# Questions and Answers on a Minibinder for a NifU N-Terminal Domain

Q: What chemical problem does this site pose?

A: The target is the NifU N-terminal domain-containing protein of the NIF iron–sulfur cluster assembly system, from Rhodospirillales. Proteins of this family act as scaffolds on which iron–sulfur clusters are built. The site mixes several kinds of surface. K8, R12 and R121 are positively charged. I5, I11, A14, A15 and A120 are nonpolar, Y6 is aromatic, and N16 and Q66 are polar. C37 and C62 lie in loops. A binder has to answer charge with charge, cover the nonpolar patches, and leave few polar groups without a partner.

Target: MIDNIYNKDVIRLAANISGLEQIDNACSRISLRSPLCGSSIEVAIVVKDTIITGYSQKITACALGQASASIMANAVKGKSRNNIITVRDQVKVMLNSGVINFEPDWIQLACLLPAREAKARHGAILLPFDAVLKAFGECENN

Q: What is the starting point, and how are variants judged?

A: The starting binder is a small protein of three helices. Each variant is compared with the baseline, the best design so far, and replaces it only if it is predicted to be better. The structures and binding effects described here are computed, not measured, so experiments could tell a different story. The starting binder has no dependable modelled position on the target, so its contacts cannot be described.

Starting binder: GSSLFEFLKRLYKKFDKTGNPALADFFLLLYLFFLLIDDDDDDDEEEIELILKILKNNFYQHFDSFFRFFRRE

Predicted complex (target, then binder):
């Protein structure tokens, strides 16, 4: 049970989380807390021509949230707001129904499928996506 | 039974209920670490090293909360 949720892919992603180096030219820096589970993330992004070109993060979460944040950091550059909305919705579908339908850049998210049974952890898994979308909105509203 | 495993499970449940998932996760990963070491399986070496890396990172992030908890108990 626990071994299934904290599988080798999750542990490897959480142990090797990237995107921790600070960036100086962010158009938005957002702190967000998941009210149900208490996880938090700070993200900073650079957006040019509606595309994310820079990303920095600091996350306080369980290993599932750290793995999610690791995957975000690996794949976020080159993505539009709609790309992030689409993948966030696909994560929600996977966690609620078990259906996996990710684009190649996001396929590592499938390792989080066993977390369906850990509903208290779903907020931590979604937090990087929610934070990026909020940060994106702030960049666009300037 | 093993009082260490039961103690770690109690701490996991306590912090899971209080909405501190990283600290709850610390004790769950510590439980898994000792379980893998007790098994003494050569195939577990990479997983053990990765768990230790996560535990180190999480410990420093939550050191103040962890210390306050044990001072009260």

## 1. D25F and L50F

Q: Binder residue D25 is in helix 2 and L50 is in helix 3. What happens when both become phenylalanine?

A: The modelled interface deteriorates, and the baseline stays as it was. Neither version sits on the target dependably enough for contacts to be read. D25F swaps a negative charge for an aromatic ring, while L50F exchanges one nonpolar side chain for a bulkier one. Losing an acid opposite a site rich in positive charge may be part of the cost, but the two edits are not separated.

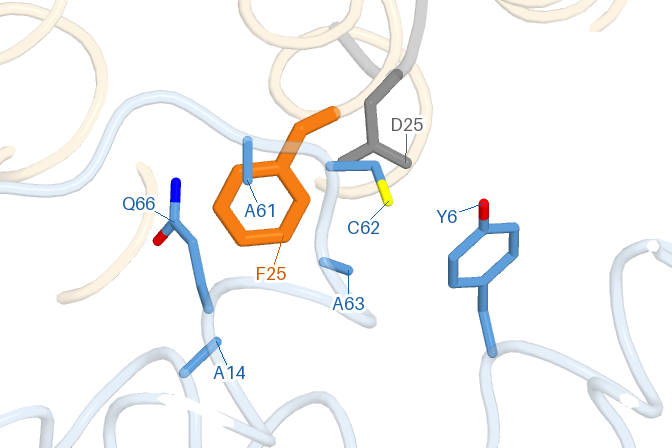
Close-up of D25F, with the old side chain in gray, the new one in orange and target residues in blue, including Y6, C62, A63 and Q66. In every panel, a dashed line is a polar contact in that particular model; a bond that most other predictions lack is treated as absent in the text.

## 2. L32V and E46N

Q: What if L32, in helix 2, is trimmed to valine while E46, in helix 3, becomes asparagine?

A: This variant is set aside, because the modelled interface deteriorates. Again there are no reliable contacts before or after. L32V keeps a nonpolar side chain but makes it smaller, and E46N keeps polarity but drops a negative charge. With several basic residues on the target, the missing charge is a plausible reason, though the pair cannot show which edit matters.

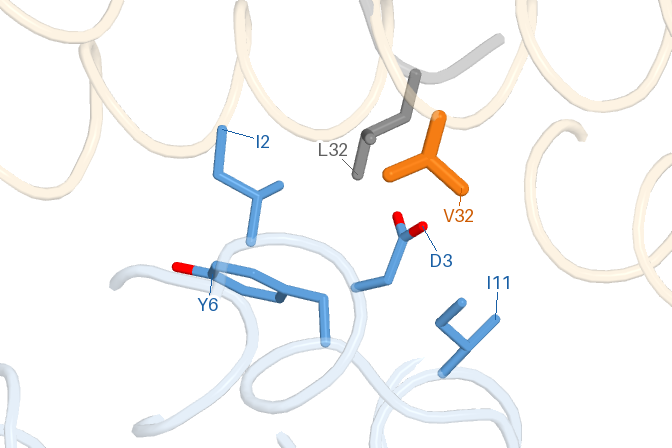
Close-up of L32V, with target residues I2, D3, Y6 and I11.

## 3. A24N and E47K

Q: Can helix 2 take a polar asparagine in place of A24 while helix 3 carries lysine in place of E47?

A: The modelled interface deteriorates here too, so neither edit is kept. No trustworthy contacts exist for either version. E47K reverses a charge, and a positive side chain facing a positively charged site would be expected to meet repulsion. That is an inference, and A24N could also contribute.

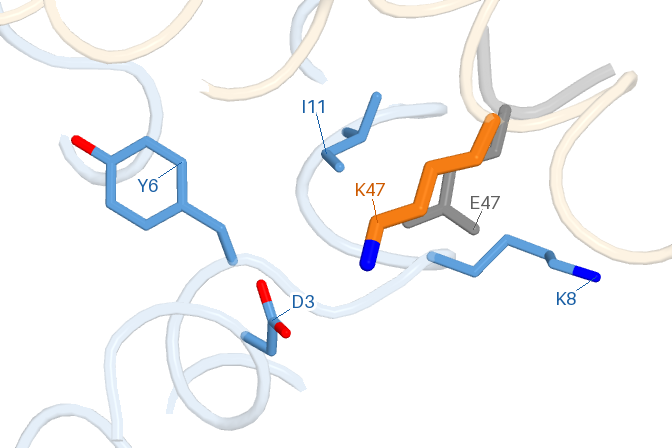
Close-up of E47K, with target residues D3, Y6, K8 and I11.

## 4. D16E and K53Q

Q: D16, in helix 1, becomes the longer acid glutamate, and K53, in helix 3, becomes neutral glutamine. How does the pair fare?

A: Not well: the modelled interface deteriorates and the baseline is unchanged. D16E preserves the negative charge and adds length, whereas K53Q removes a positive charge. Without a dependable position on the target, no contact explains the result, and the blame cannot be divided between the edits.

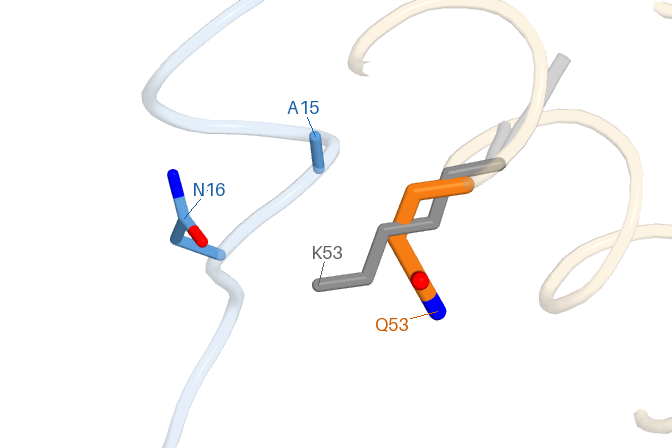
Close-up of K53Q, with target residues A15 and N16.

## 5. L32R

Q: What does a long, positively charged arginine do at position 32 of helix 2, where the baseline has leucine?

A: The modelled interface stays about the same, and the baseline keeps L32. Contacts remain unreadable. Such a large change in polarity with so little effect suggests that this position does not strictly demand a nonpolar side chain.

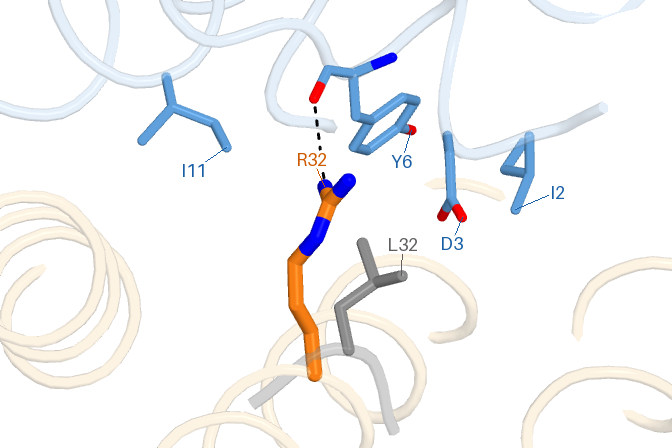
Close-up of L32R, with target residues I2, D3, Y6 and I11.

## 6. D16V and L32E

Q: Now D16, in helix 1, becomes nonpolar valine, and L32, in helix 2, becomes negatively charged glutamate. What follows?

A: The modelled interface deteriorates, and both edits are dropped. No dependable contacts can be compared. D16V removes an acid, which may hurt against a basic site, but L32E changes at the same time, so this remains a guess.

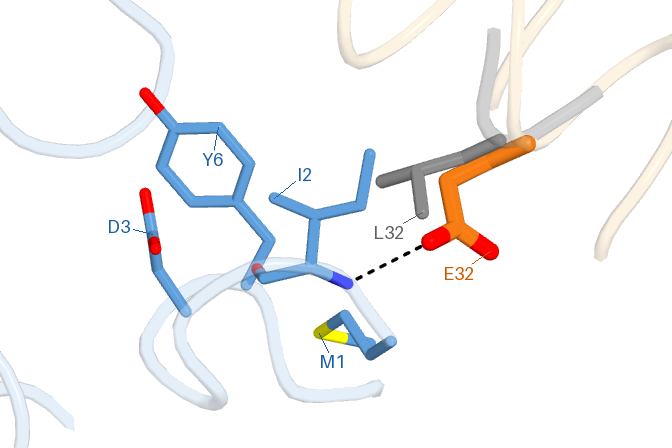
Close-up of L32E, with target residues M1, I2, D3 and Y6.

## 7. E47D

Q: Does it matter if E47, in helix 3, becomes aspartate, an acid one carbon shorter?

A: It does in the model: this single edit makes the modelled interface deteriorate, so E47 stays. Because the charge is the same, charge alone cannot account for the change. With no readable contacts, the cause stays open.

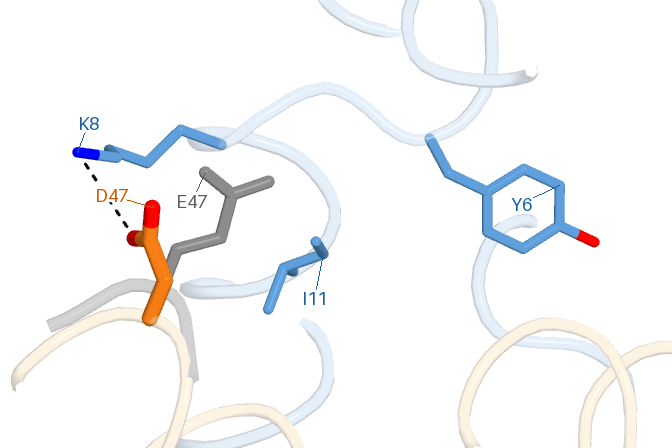
Close-up of E47D, with target residues Y6, K8 and I11.

## 8. L50D and N57R

Q: Two residues of helix 3 change together: nonpolar L50 becomes aspartate, and polar N57 becomes arginine. What is the effect?

A: The modelled interface improves, and both edits are carried into the new baseline. The earlier contacts are unknown, but those of the variant can be read. D50 forms a salt bridge with target R12 and also lies against R12 and A15. R57 hydrogen-bonds to the backbone of A14 and to Q66. Pairing an acid with R12 is a likely source of the gain, though N57R arrives with it and may share the credit.

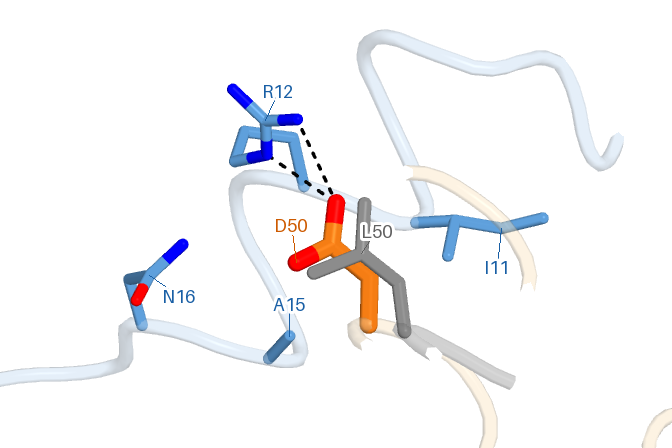
Close-up of L50D, with target residues I11, R12, A15 and N16.

## 9. D16E and P21I

Q: In this variant D16, in helix 1, lengthens to glutamate, and P21, in helix 2, becomes isoleucine. How does the interface respond?

A: The modelled interface improves greatly, and the baseline now carries both edits. At position 16 the salt bridge with target R121 is present before and after. At position 21, proline touches C37 and G38, while isoleucine reaches C37, C62, A120 and R121. Elsewhere, L28 moves from I2 to I5, Q61 gains T60, D25 loses A63 and E47 loses I11. The larger nonpolar contact of I21 is a reasonable explanation, but the edits are not tested apart.

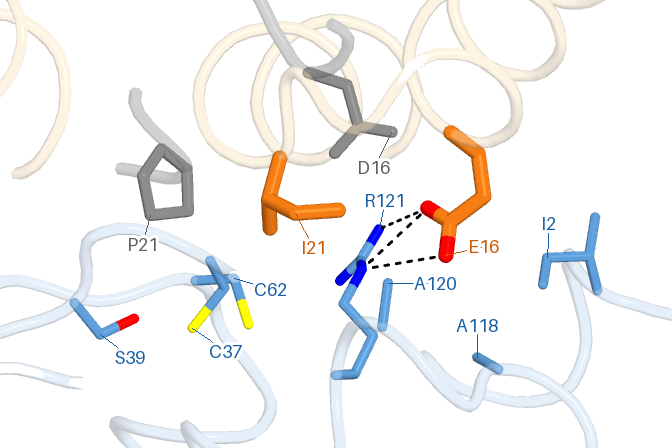
Close-up of P21I and D16E, with target residues including C37, C62, A120 and R121.

## 10. L29D

Q: L29, in helix 2, rests against target Y6. What if it becomes aspartate?

A: The modelled interface deteriorates greatly, and L29 is retained. On paper D29 gains partners: it hydrogen-bonds to Y6 and to the backbone of A63, and touches Y6 and C62. Yet the whole binder shifts, E16 loses its salt bridge with R121, and I21 loses C62. A charged group in place of a nonpolar one beside an aromatic ring probably disturbs the packing more than the new hydrogen bonds repay.

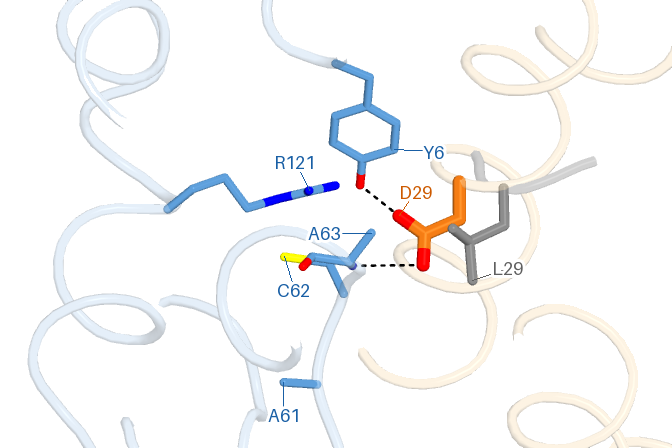
Close-up of L29D, with the old binder laid onto the new pose and target residues Y6, A61, C62, A63 and R121.

## 11. Q61G

Q: Q61, in helix 3, hydrogen-bonds to the backbone of target I59 and touches T60. What happens when glycine removes its side chain?

A: Little changes overall. The modelled interface holds about level, and the baseline keeps Q61. G61 has no lasting contact with the target, so both interactions vanish without a clear penalty. They probably contribute little to predicted binding.

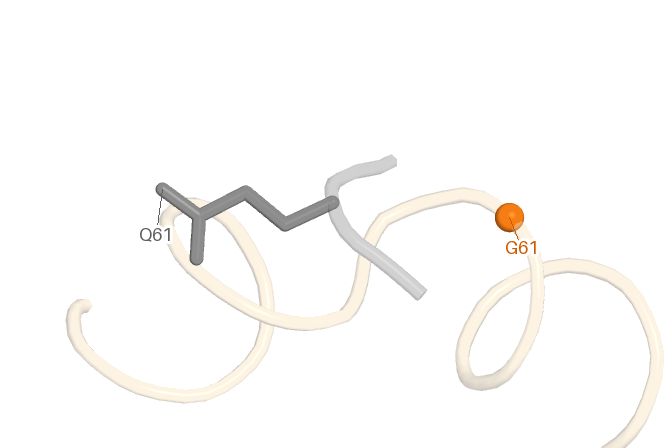
Close-up of Q61G, with the old binder laid onto the new pose and no target residue close enough to be drawn.

## 12. K9Y

Q: K9, in helix 1, has no lasting contact with the target. What does tyrosine do there?

A: The modelled interface improves, and K9Y joins the baseline. The contacts do not explain why. Y9 has no lasting contact either, and the only listed change is a loss, that of Y12 against target I2. Any benefit may be indirect, through the binder itself, but that is not shown.

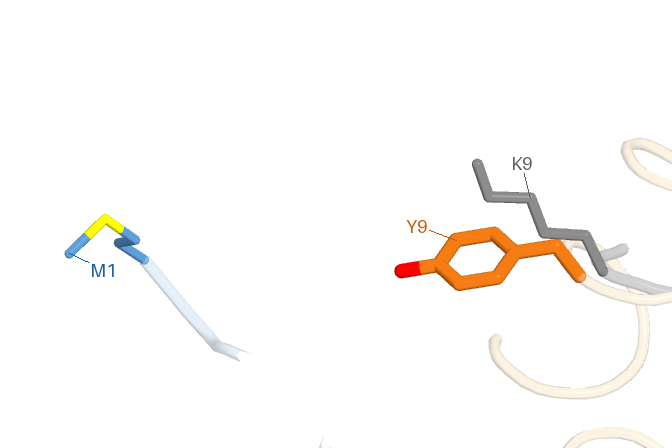
Close-up of K9Y, with target residue M1.

## 13. H62N and F69V

Q: Two more residues without lasting target contacts, H62 and F69 in helix 3, become asparagine and valine. Does the interface notice?

A: Hardly. The modelled interface is about as good as before, and the baseline is kept. Neither position touches the target steadily before or after, which fits the small effect.

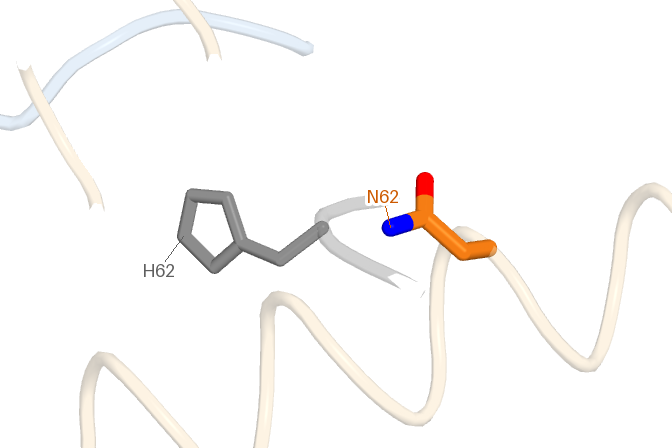
Close-up of H62N, with the old binder laid onto the new pose and no target residue close enough to be drawn.

## 14. A22L and E47T

Q: A22, in helix 2, has no lasting target contact, while E47, in helix 3, lies against K8. What if they become leucine and threonine?

A: The modelled interface remains much the same, so the baseline does not change. L22 gains a contact with A61, and T47 exchanges K8 for I11. A gain in nonpolar contact may offset the loss of an acid near K8, but the pair leaves that unproven.

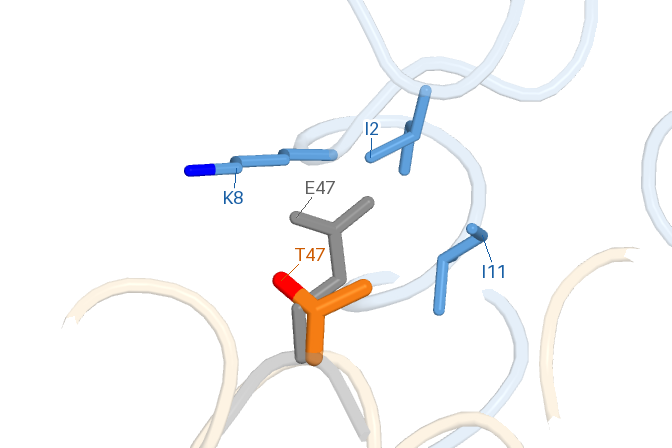
Close-up of E47T, with target residues I2, K8 and I11.

## 15. D50F and N58L

Q: In helix 3, D50 holds a salt bridge with R12, and N58 hydrogen-bonds to Q66. What if both become nonpolar, as phenylalanine and leucine?

A: The modelled interface deteriorates greatly, and both original residues stay. F50 still touches R12 and A15 but cannot form the salt bridge, and L58 has no lasting contact. K53 also loses its hydrogen bond to N16. New interactions, D25 with R121 and R57 with the backbone of A15, do not rescue the variant. Lost charge and polarity are the likely problem, without showing which edit costs more.

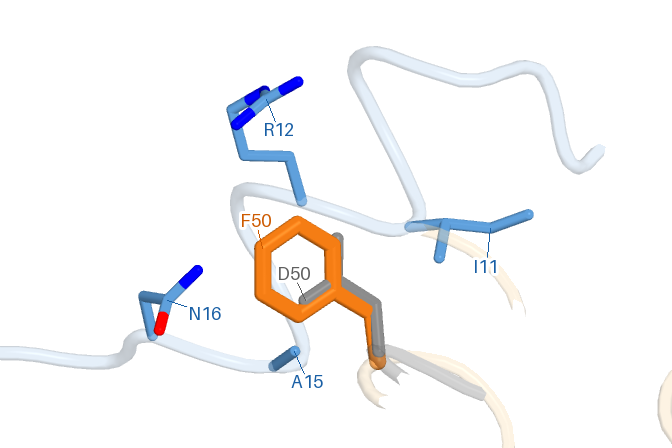
Close-up of D50F, with target residues I11, R12, A15 and N16.

## 16. E16N and D25L

Q: E16, in helix 1, pairs with R121. D25, in helix 2, hydrogen-bonds to Y6 and to the backbone of A63. What if they become asparagine and leucine?

A: The modelled interface deteriorates greatly, and neither edit is kept. N16 replaces the salt bridge with a hydrogen bond to R121. L25 loses both hydrogen bonds and makes only slight contact with A61, A63 and Q66. The binder shifts, and I21 trades C37, C62 and A120 for G38, T60 and A61. Removing two acids from a basic, polar region is a likely cause, with their shares unresolved.

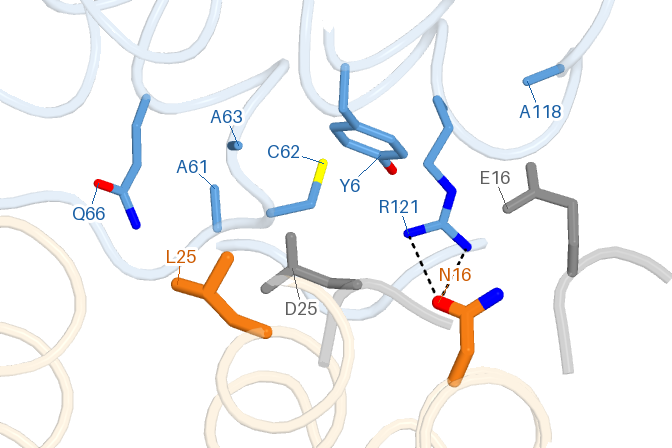
Close-up of D25L and E16N, with target residues including Y6, C62, A63 and R121.

## 17. D25S and K53R

Q: What if D25, in helix 2, becomes the small, neutral serine, and K53, in helix 3, becomes arginine, another positive residue?

A: The modelled interface deteriorates greatly, so D25 and K53 remain. S25 keeps the listed contacts: hydrogen bonds to Y6 and the A63 backbone, and touches on Y6 and C62. R53 still lies against A15 but loses K53's hydrogen bonds to N16 and the A15 backbone. Those losses are a plausible cause, although the missing charge at 25 could matter too.

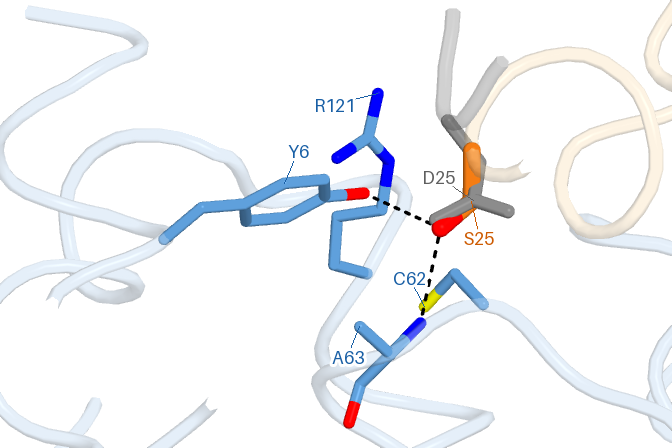
Close-up of D25S, with target residues Y6, C62, A63 and R121.

## 18. I51L

Q: I51, in helix 3, sits against target I11. Can leucine, equally nonpolar and the same size, take its place?

A: Not in this model: the modelled interface deteriorates greatly from this one edit, and I51 stays. L51 still touches I11. Nearby, L28 moves from I5 to I2, and E47 gains I11. These modest changes do not explain so large a drop. The different branching of the side chain may matter, but that is only an inference.

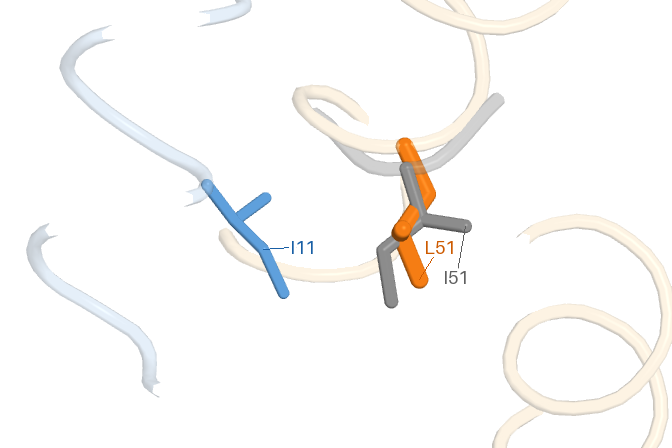
Close-up of I51L, with target residue I11.

## 19. L32I

Q: L32, in helix 2, rests against Y6. What does the similar residue isoleucine do there?

A: The modelled interface is about unchanged, and the baseline keeps L32. I32 still touches Y6 and adds I11, while E47 also gains I11. Similar size and polarity fit the small effect, and the extra contacts bring no clear benefit.

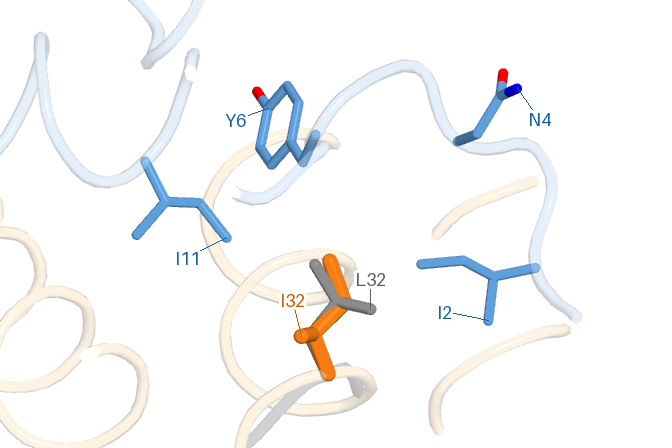
Close-up of L32I, with target residues I2, N4, Y6 and I11.

## The best design

Q: Which design comes out best?

A: The best is the K9Y variant, which also carries D16E, P21I, L50D and N57R. Its modelled interface is far better than the starting binder's, and its position on the target is now predicted with confidence. Whether it really binds is unknown.

Final binder: GSSLFEFLYRLYKKFEKTGNIALADFFLLLYLFFLLIDDDDDDDEEEIEDILKILKRNFYQHFDSFFRFFRRE

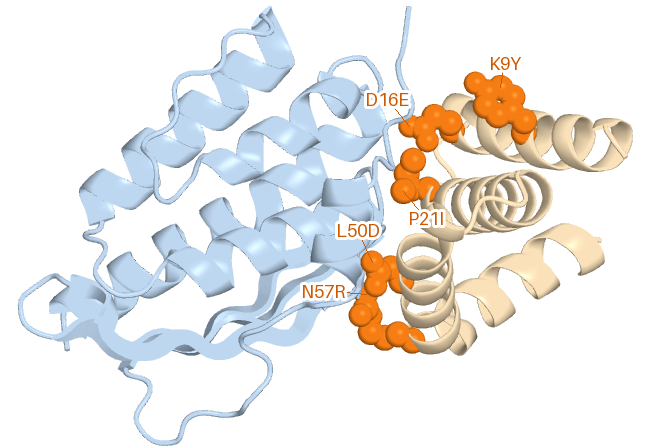
The whole final complex, with the target in pale blue, the binder in pale orange and the side chains that differ from the start as orange spheres.

## What this target wants from a binder

Q: Which positions carry the interface, and what does each need?

A: The predictions favor acids opposite the target's arginines. D50 pairs with R12, as does E46, and E16 pairs with R121. Every variant with a nonpolar residue at 50 fares worse than its baseline, but always alongside another edit.

Nonpolar side chains suit the surfaces between these charges. I21 covers C37, C62 and A120; L28, L29 and L32 meet Y6; I51 and I54 meet I11. The evidence is firmest at 29 and 51, where single edits cause large predicted losses. Position 32 is more forgiving, since arginine and isoleucine each leave the result about level.

Polar partners matter as well. D25 serves Y6 and the backbone of A63, K53 serves N16 and the backbone of A15, and R57 and N58 both reach Q66. Replacements at 25 and 53 all accompany worse predictions, but only in pairs.

Q: What is best avoided?

A: The predictions advise against an acid at 29, leucine at 51 and aspartate at 47. They also give reason for caution about removing the acids at 16, 25 and 50, though those edits were never tested alone. Contacts are not a complete guide: Q61 loses its contacts at little cost, while K9Y helps without touching the target steadily.